Changes to a minibinder against the toxin RelE

The target is the toxin RelE from Actinomycetota.

Target sequence: MTAADSAPYEIALSRRARRNLHEDLPLEVAAAALETIQRAIATNPHRVGKPLDEPFDGFYSARRGTYRIIYRIDAAKHLVEIHSIRHRRDVYHL

Starting binder: MTKRERKALIRRALRHLARLEALLEAGRDVSARDADDPEIRARVIREFLRFIRRMRRQLRRALAA

Backbone model:
Amino acid sequence: MTAADSAPYEIALSRRARRNLHEDLPLEVAAAALETIQRAIATNPHRVGKPLDEPFDGFYSARRGTYRIIYRIDAAKHLVEIHSIRHRRDVYHL
Amino acid sequence: MTKRERKALIRRALRHLARLEALLEAGRDVSARDADDPEIRARVIREFLRFIRRMRRQLRRALAA
Repeated sequence: MTAADSAPYEIALSRRARRNLHEDLPLEVAAAALETIQRAIATNPHRVGKPLDEPFDGFYSARRGTYRIIYRIDAAKHLVEIHSIRHRRDVYHL
Repeated sequence: MTKRERKALIRRALRHLARLEALLEAGRDVSARDADDPEIRARVIREFLRFIRRMRRQLRRALAA
């Protein structure tokens, strides 16, 4: 297996994702999300998250305890773009 | 989560952010890959660095508390 196949993906954080991490999430949740992004999603983004159906075609969702990370993969550029990070409660309490 | 577990989580997050900051400073641009205009690319990089540095400051304060 080549080094390119095992190399971590580069990470881009959208403006929304940065706001989520900096302002919207409890600090511990933000720290946990950063770790998931850097250790899990960057390493194997196609397997860590599940692809979303319409209308969110092209996005992936990775769930971790109390939060969900939405992202896109550009395999050609070896890049993951983090779109948003939402607290899990928003999904279950609406 | 125990106080010890919380601090360990924060320390790991700080390491990840430090790595990202170093990559951006070395010219490994991960946030501006869609920007063809050098001025726009430079602004995106500066904004990302500002975010990383602010997050690191917040996490350090939490670790010291």

All structures and outcomes here are computed, so a prediction, not a laboratory measurement, decides how each variant fares.

Round 1 makes M55H in the binder's third helix, where methionine rests against target L21 and H22. The variant comes out far behind in the prediction, so the starting design remains the baseline. No reliable bound arrangement emerges. Histidine is probably too polar and rigid to replace a flexible, greasy side chain beside a leucine.

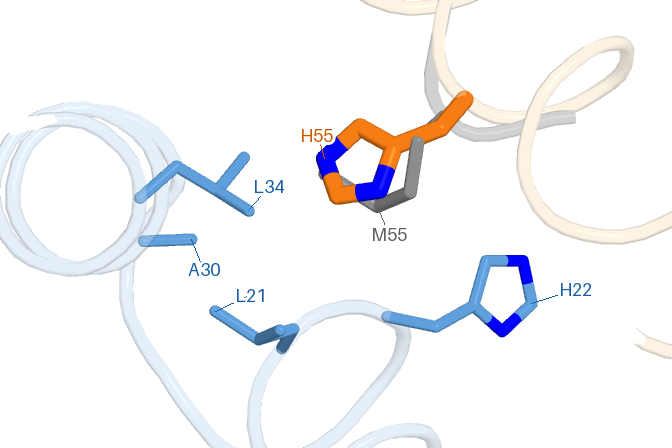
M55H overlaid on the earlier pose near target L21 and H22, with the old side chain gray, the new one orange and target residues blue. Each close-up shows one of several predicted models, with close polar atoms joined by dashes; the text follows the consensus of the predictions, so the two can differ.

Round 2 tries R33E in the second helix, at an arginine with no consistent target contact. This one comes out ahead and becomes the baseline. The glutamate only grazes target R15 and R18, while binder L20 and V30 lose their packing on target Q38 and E10, respectively. The likely benefit is electrostatic, since a negative charge replaces a positive one near those arginines.

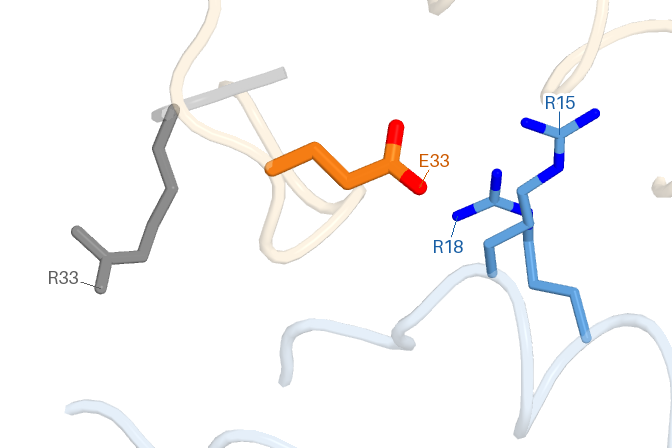
R33E beside target R15 and R18, with the old binder overlaid on the new pose.

Round 3 combines L9A/E47M/F51M. In the baseline, L9 lies against target A31 and A32, E47 forms a salt bridge with target R15, and F51 sits among target L13, R18, L21 and H22. The prediction puts the variant far behind, with no dependable placement. Losing hydrophobic bulk or the charge pair could each hurt, but their effects cannot be separated.

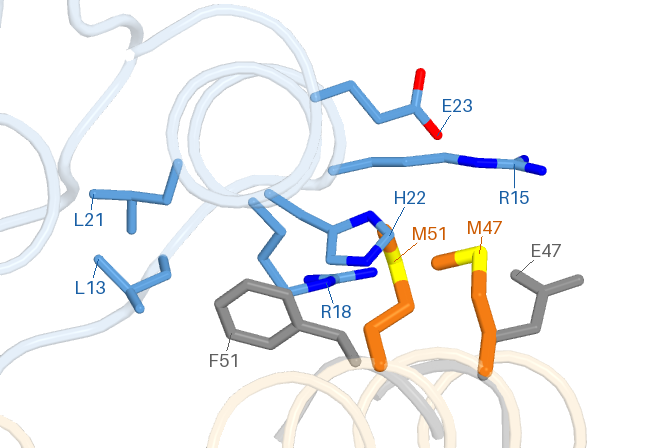
F51M and E47M on the earlier pose, near target L13, R15, R18, L21 and H22.

Round 4 is L9N/A13F/V30A. On the first helix, L9 touches target A31 and A32, and A13 touches target A31; loop residue V30 shares a backbone hydrogen bond with target L13. The set comes out far behind and cannot be placed with confidence. Asparagine may suit the alanine patch poorly, and phenylalanine may crowd it.

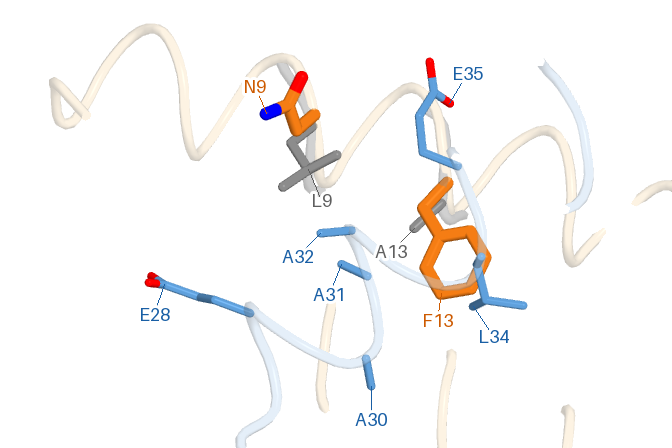
A13F and L9N on the earlier pose, facing target A31, A32 and L34.

Round 5 brings L23Y/R54Y/L59Q. Binder L23 just brushes target E10, R54 leans on target H22, and L59 meets target L27. The result is far behind the baseline. With no trustworthy complex to inspect, this round alone cannot assign blame.

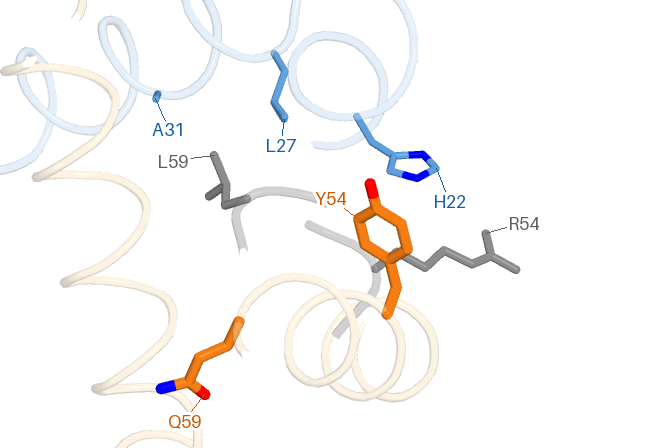
R54Y and L59Q on the earlier pose, with target H22 and L27.

Round 6 takes L59Q alone, replacing the leucine that meets target L27 near the end of the third helix. It too comes out far behind, without a settled binding position. This change is therefore enough to do serious damage, probably because a polar amide cannot stand in for leucine against leucine.

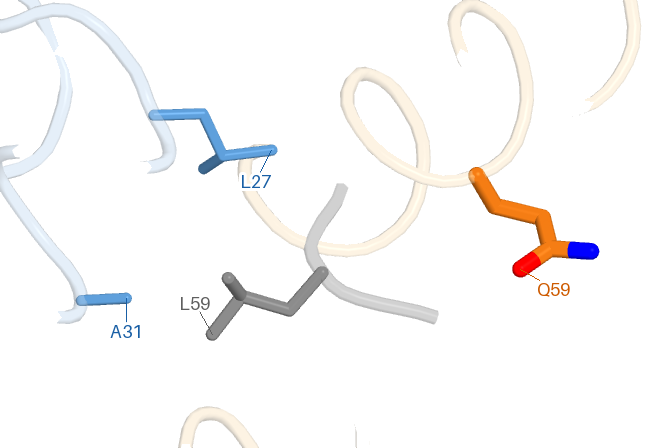
L59Q on the earlier pose, near target L27 and A31.

In round 7, L9V shortens the side chain covering target A31 and A32. In the prediction it falls far behind. Valine still touches both alanines, though binder H16 loses its packing on target R39. The contacts hardly explain so large a drop; valine's shorter reach and weaker preference for helices may contribute.

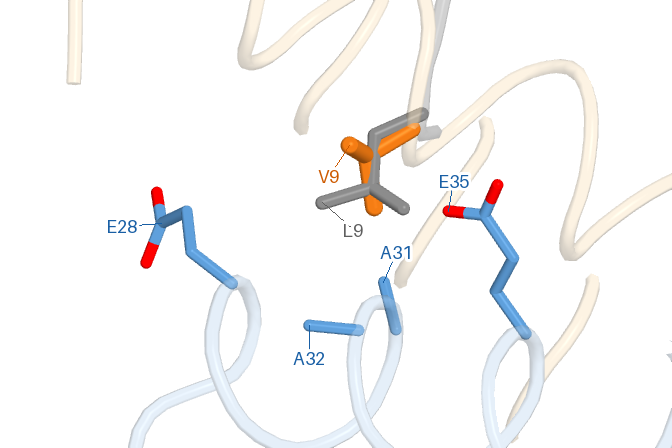
L9V with target E28, A31, A32 and E35.

Round 8 makes H16K in the first helix, where histidine hydrogen bonds to target E35 and rests against target Q38 and R39. Lysine comes out far behind, and no convincing complex is predicted. It may miss the ring's compact packing while bringing a full positive charge toward target R39.

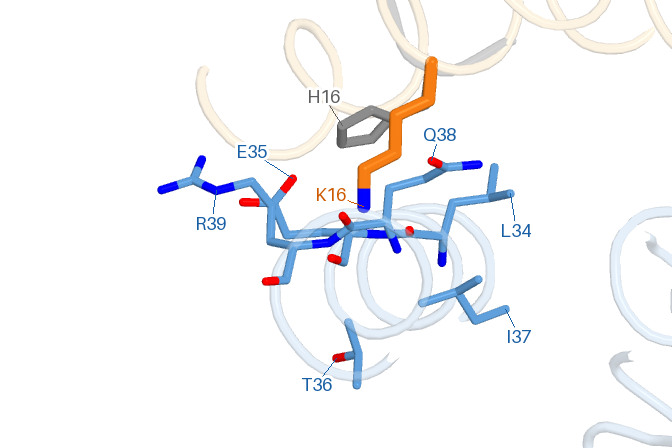
H16K on the earlier pose, near target E35, Q38 and R39.

Round 9 tests A32V in the binder's second helix, at an alanine tucked against target A12 and S14. The variant comes out behind. Valine makes only glancing contact with target A12, L13, R18 and E81, suggesting that a branched side chain cannot settle as closely as a methyl group.

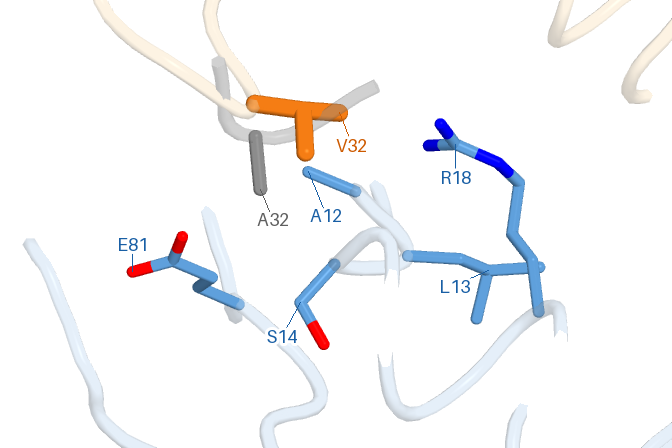
A32V among target A12, L13, S14, R18 and E81.

Round 10 replaces the same alanine, still against target A12 and S14, through A32E. This also lands behind the baseline. The glutamate sits near target E81, where like charges probably repel, and a new salt bridge from binder E47 to target R18 does not make up the difference. Both results at this position fit a preference for something small.

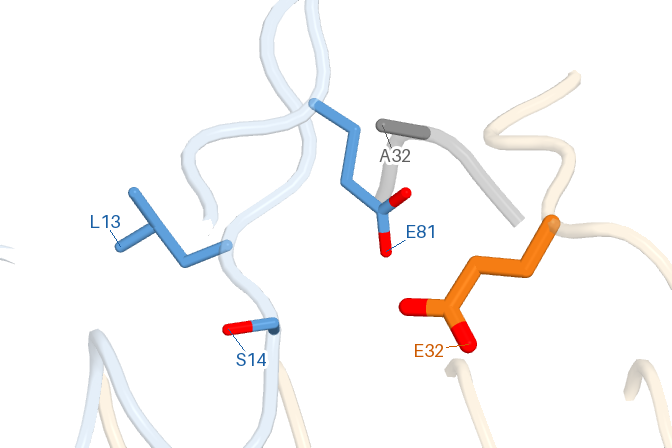
A32E near target L13, S14 and E81, with the old binder overlaid on the new pose.

Round 11 is M55N, at a methionine that touches target H22 in the current baseline. The prediction leaves it far behind, with no well-defined position on the target. As with histidine, a polar replacement seems unable to supply the nonpolar contact this spot favors.

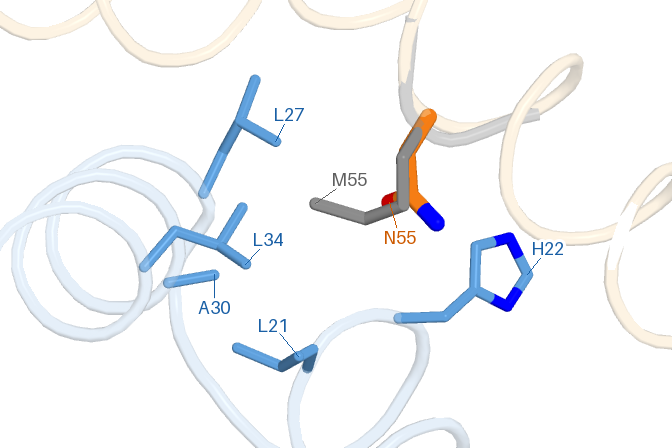
M55N on the earlier pose, near target L21, H22 and L27.

Round 12 makes F51P, replacing the ring that lies among target L13, R18, L21 and H22. It comes out far behind and yields no credible bound structure. Proline removes the aromatic surface and lacks the backbone NH needed in mid-helix, so both packing and fold may suffer.

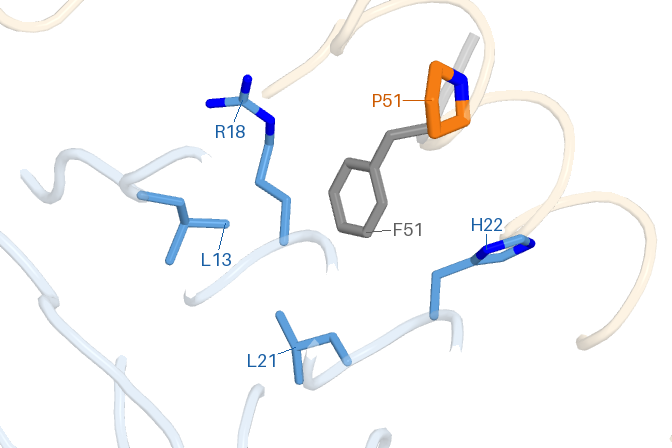
F51P on the earlier pose, with target L13, R18, L21 and H22.

Round 13 combines H16E/F48V/R54K. Beforehand, H16 engages target E35, Q38 and R39, F48 lies on target L13 and R18, and R54 touches target H22. Together they come out far behind. Binder E16 keeps only target Q38, V48 keeps only target R18, and K54 still reaches target H22. Trading the hydrogen bond to target E35 for a nearby like charge is one plausible cost, though no change is isolated.

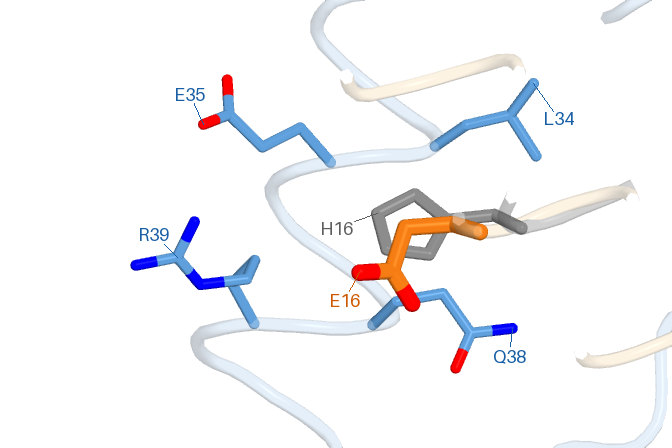
H16E with target L34, E35, Q38 and R39.

Round 14 combines I10Y/F48S/F51W. Binder I10, on the first helix, has no lasting target contact; F48 lies on target L13 and R18, and F51 touches those plus target L21 and H22. The variant comes out far ahead in the prediction, and all three changes join R33E in the baseline.

Binder Y10 now covers target L27, E28 and A31, and S48 hydrogen bonds to target R18. W51 sits against target L13, L21 and R18 and hydrogen bonds to that arginine's backbone, something phenylalanine's ring cannot do. Elsewhere, binder M1, L20 and R28 gain packing on target E28, Q38 and E10, respectively, while binder R6 loses its packing on target E28. The larger aromatics plausibly bury more surface, with serine perhaps making room for tryptophan, but the credit belongs to the set.

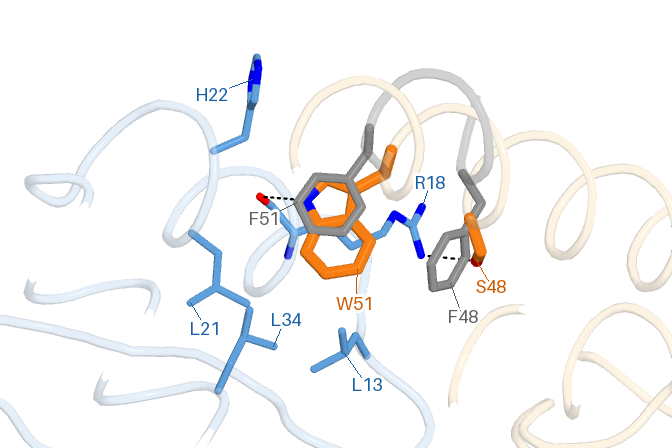
F51W and F48S with target L13, R18, L21 and H22.

Round 15 tries H16R, with the histidine now resting on target E35 and Q38. It ends up far behind the new baseline. Arginine forms a salt bridge with target E35 and touches target Q38 and R39, but its charge sits close to that of R39. Binder L20 also loses target Q38, and binder R28 loses its packing and salt bridge with target E10. Repulsion and extra length may outweigh the new pairing, consistent with the lysine result.

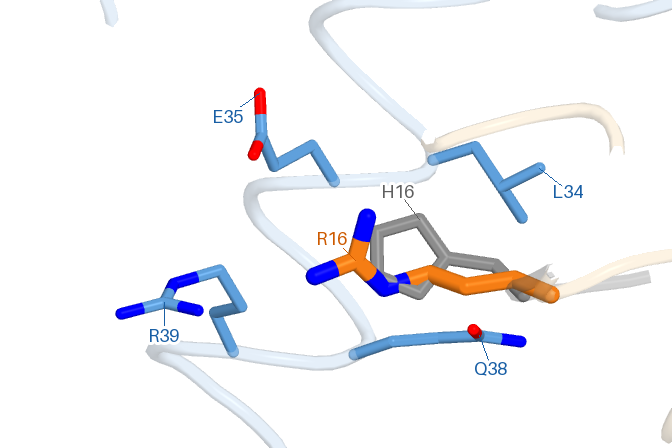
H16R beside target E35, Q38 and R39.

Round 16 is L20I/A35W/M55Y. Binder L20 contacts target I11 and Q38, A35 has no regular partner, and M55 contacts target L21 and H22. The prediction places this set far behind. I20 shifts to target L13, W35 finds no steady partner either, and Y55 moves to target L27 and A30. Some packing appears elsewhere, but binder R28 and D29 lose contacts with target E10. The new shapes may nudge the binder out of its earlier fit.

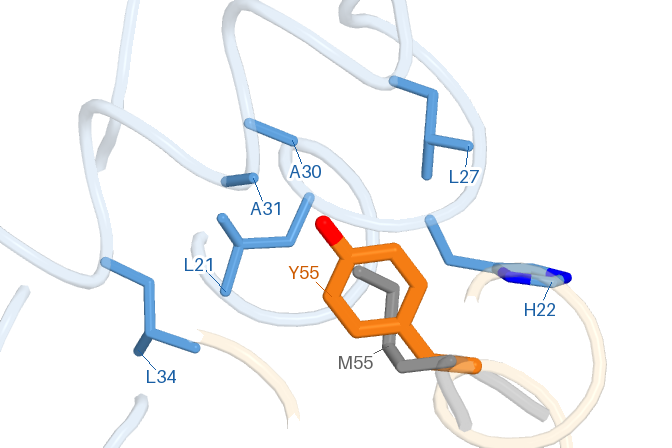
M55Y with target L21, H22, L27 and A30.

Round 17 makes L9P/S31T/E47K. Binder L9 covers target A31 and A32, loop residue S31 touches target E81, and E47 has a salt bridge to target R18. The variant comes out far behind, its placement uncertain. Proline could disrupt the first helix, and lysine could turn attraction into repulsion; the threonine's role is unknown.

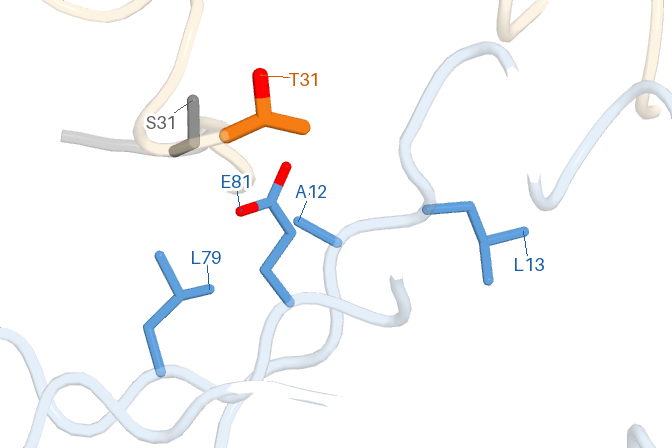
S31T near target A12, L13, L79 and E81.

Round 18 tests D29G in the loop after the first helix. The aspartate touches target I11 and makes hydrogen bonds involving backbone with target E10 and I11, but its charge lies near that of E10. Glycine comes out ahead and is kept. It only skims target E10, I11 and A12, while binder L23 gains packing on target E10 and binder A32 gains a backbone hydrogen bond to target E81. Relieving repulsion and freeing the loop probably outweigh the lost bonds.

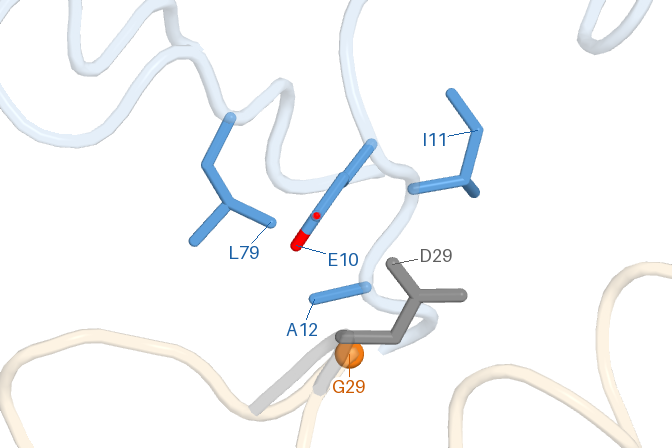
D29G beside target E10, I11 and A12.

The best design overall carries I10Y/D29G/R33E/F48S/F51W and comes out far ahead of the start, with a confidently predicted interface.

Final binder: MTKRERKALYRRALRHLARLEALLEAGRGVSAEDADDPEIRARVIRESLRWIRRMRRQLRRALAA

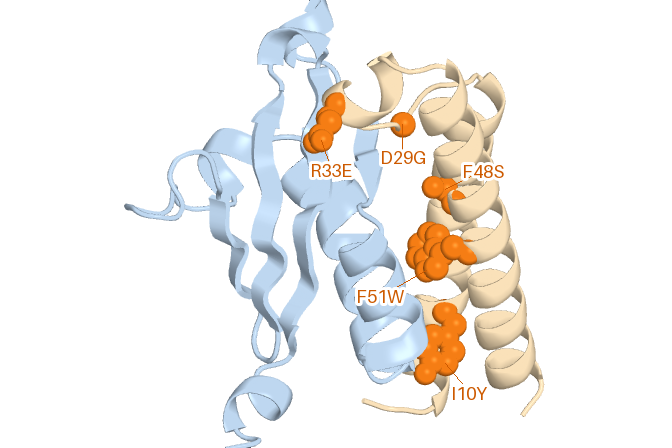
The whole final complex, with the target pale blue, the binder pale orange and side chains that differ from the start as orange spheres.

The predictions favor a binder that presents hydrophobic side chains from its first and third helices. Single changes support leucine at binder position 9 against target A31 and A32, methionine at 55 against target L21 and H22, and leucine at 59 against target L27. They also favor histidine at 16, beside target E35, Q38 and R39, over lysine or arginine. Tyrosine at 10, serine at 48 and tryptophan at 51 are favored as a group, adding aromatic packing and hydrogen bonds to target R18.

Around that core, the predictions favor acidic side chains near target R15 and R18, as at binder positions 33 and 47, and small neutral ones at 29 and 32, near target E10 and E81. They disfavor polar replacements at 55 and 59, even the modest swap to valine at 9, proline within the contact helices, and charges placed beside like charges on the target.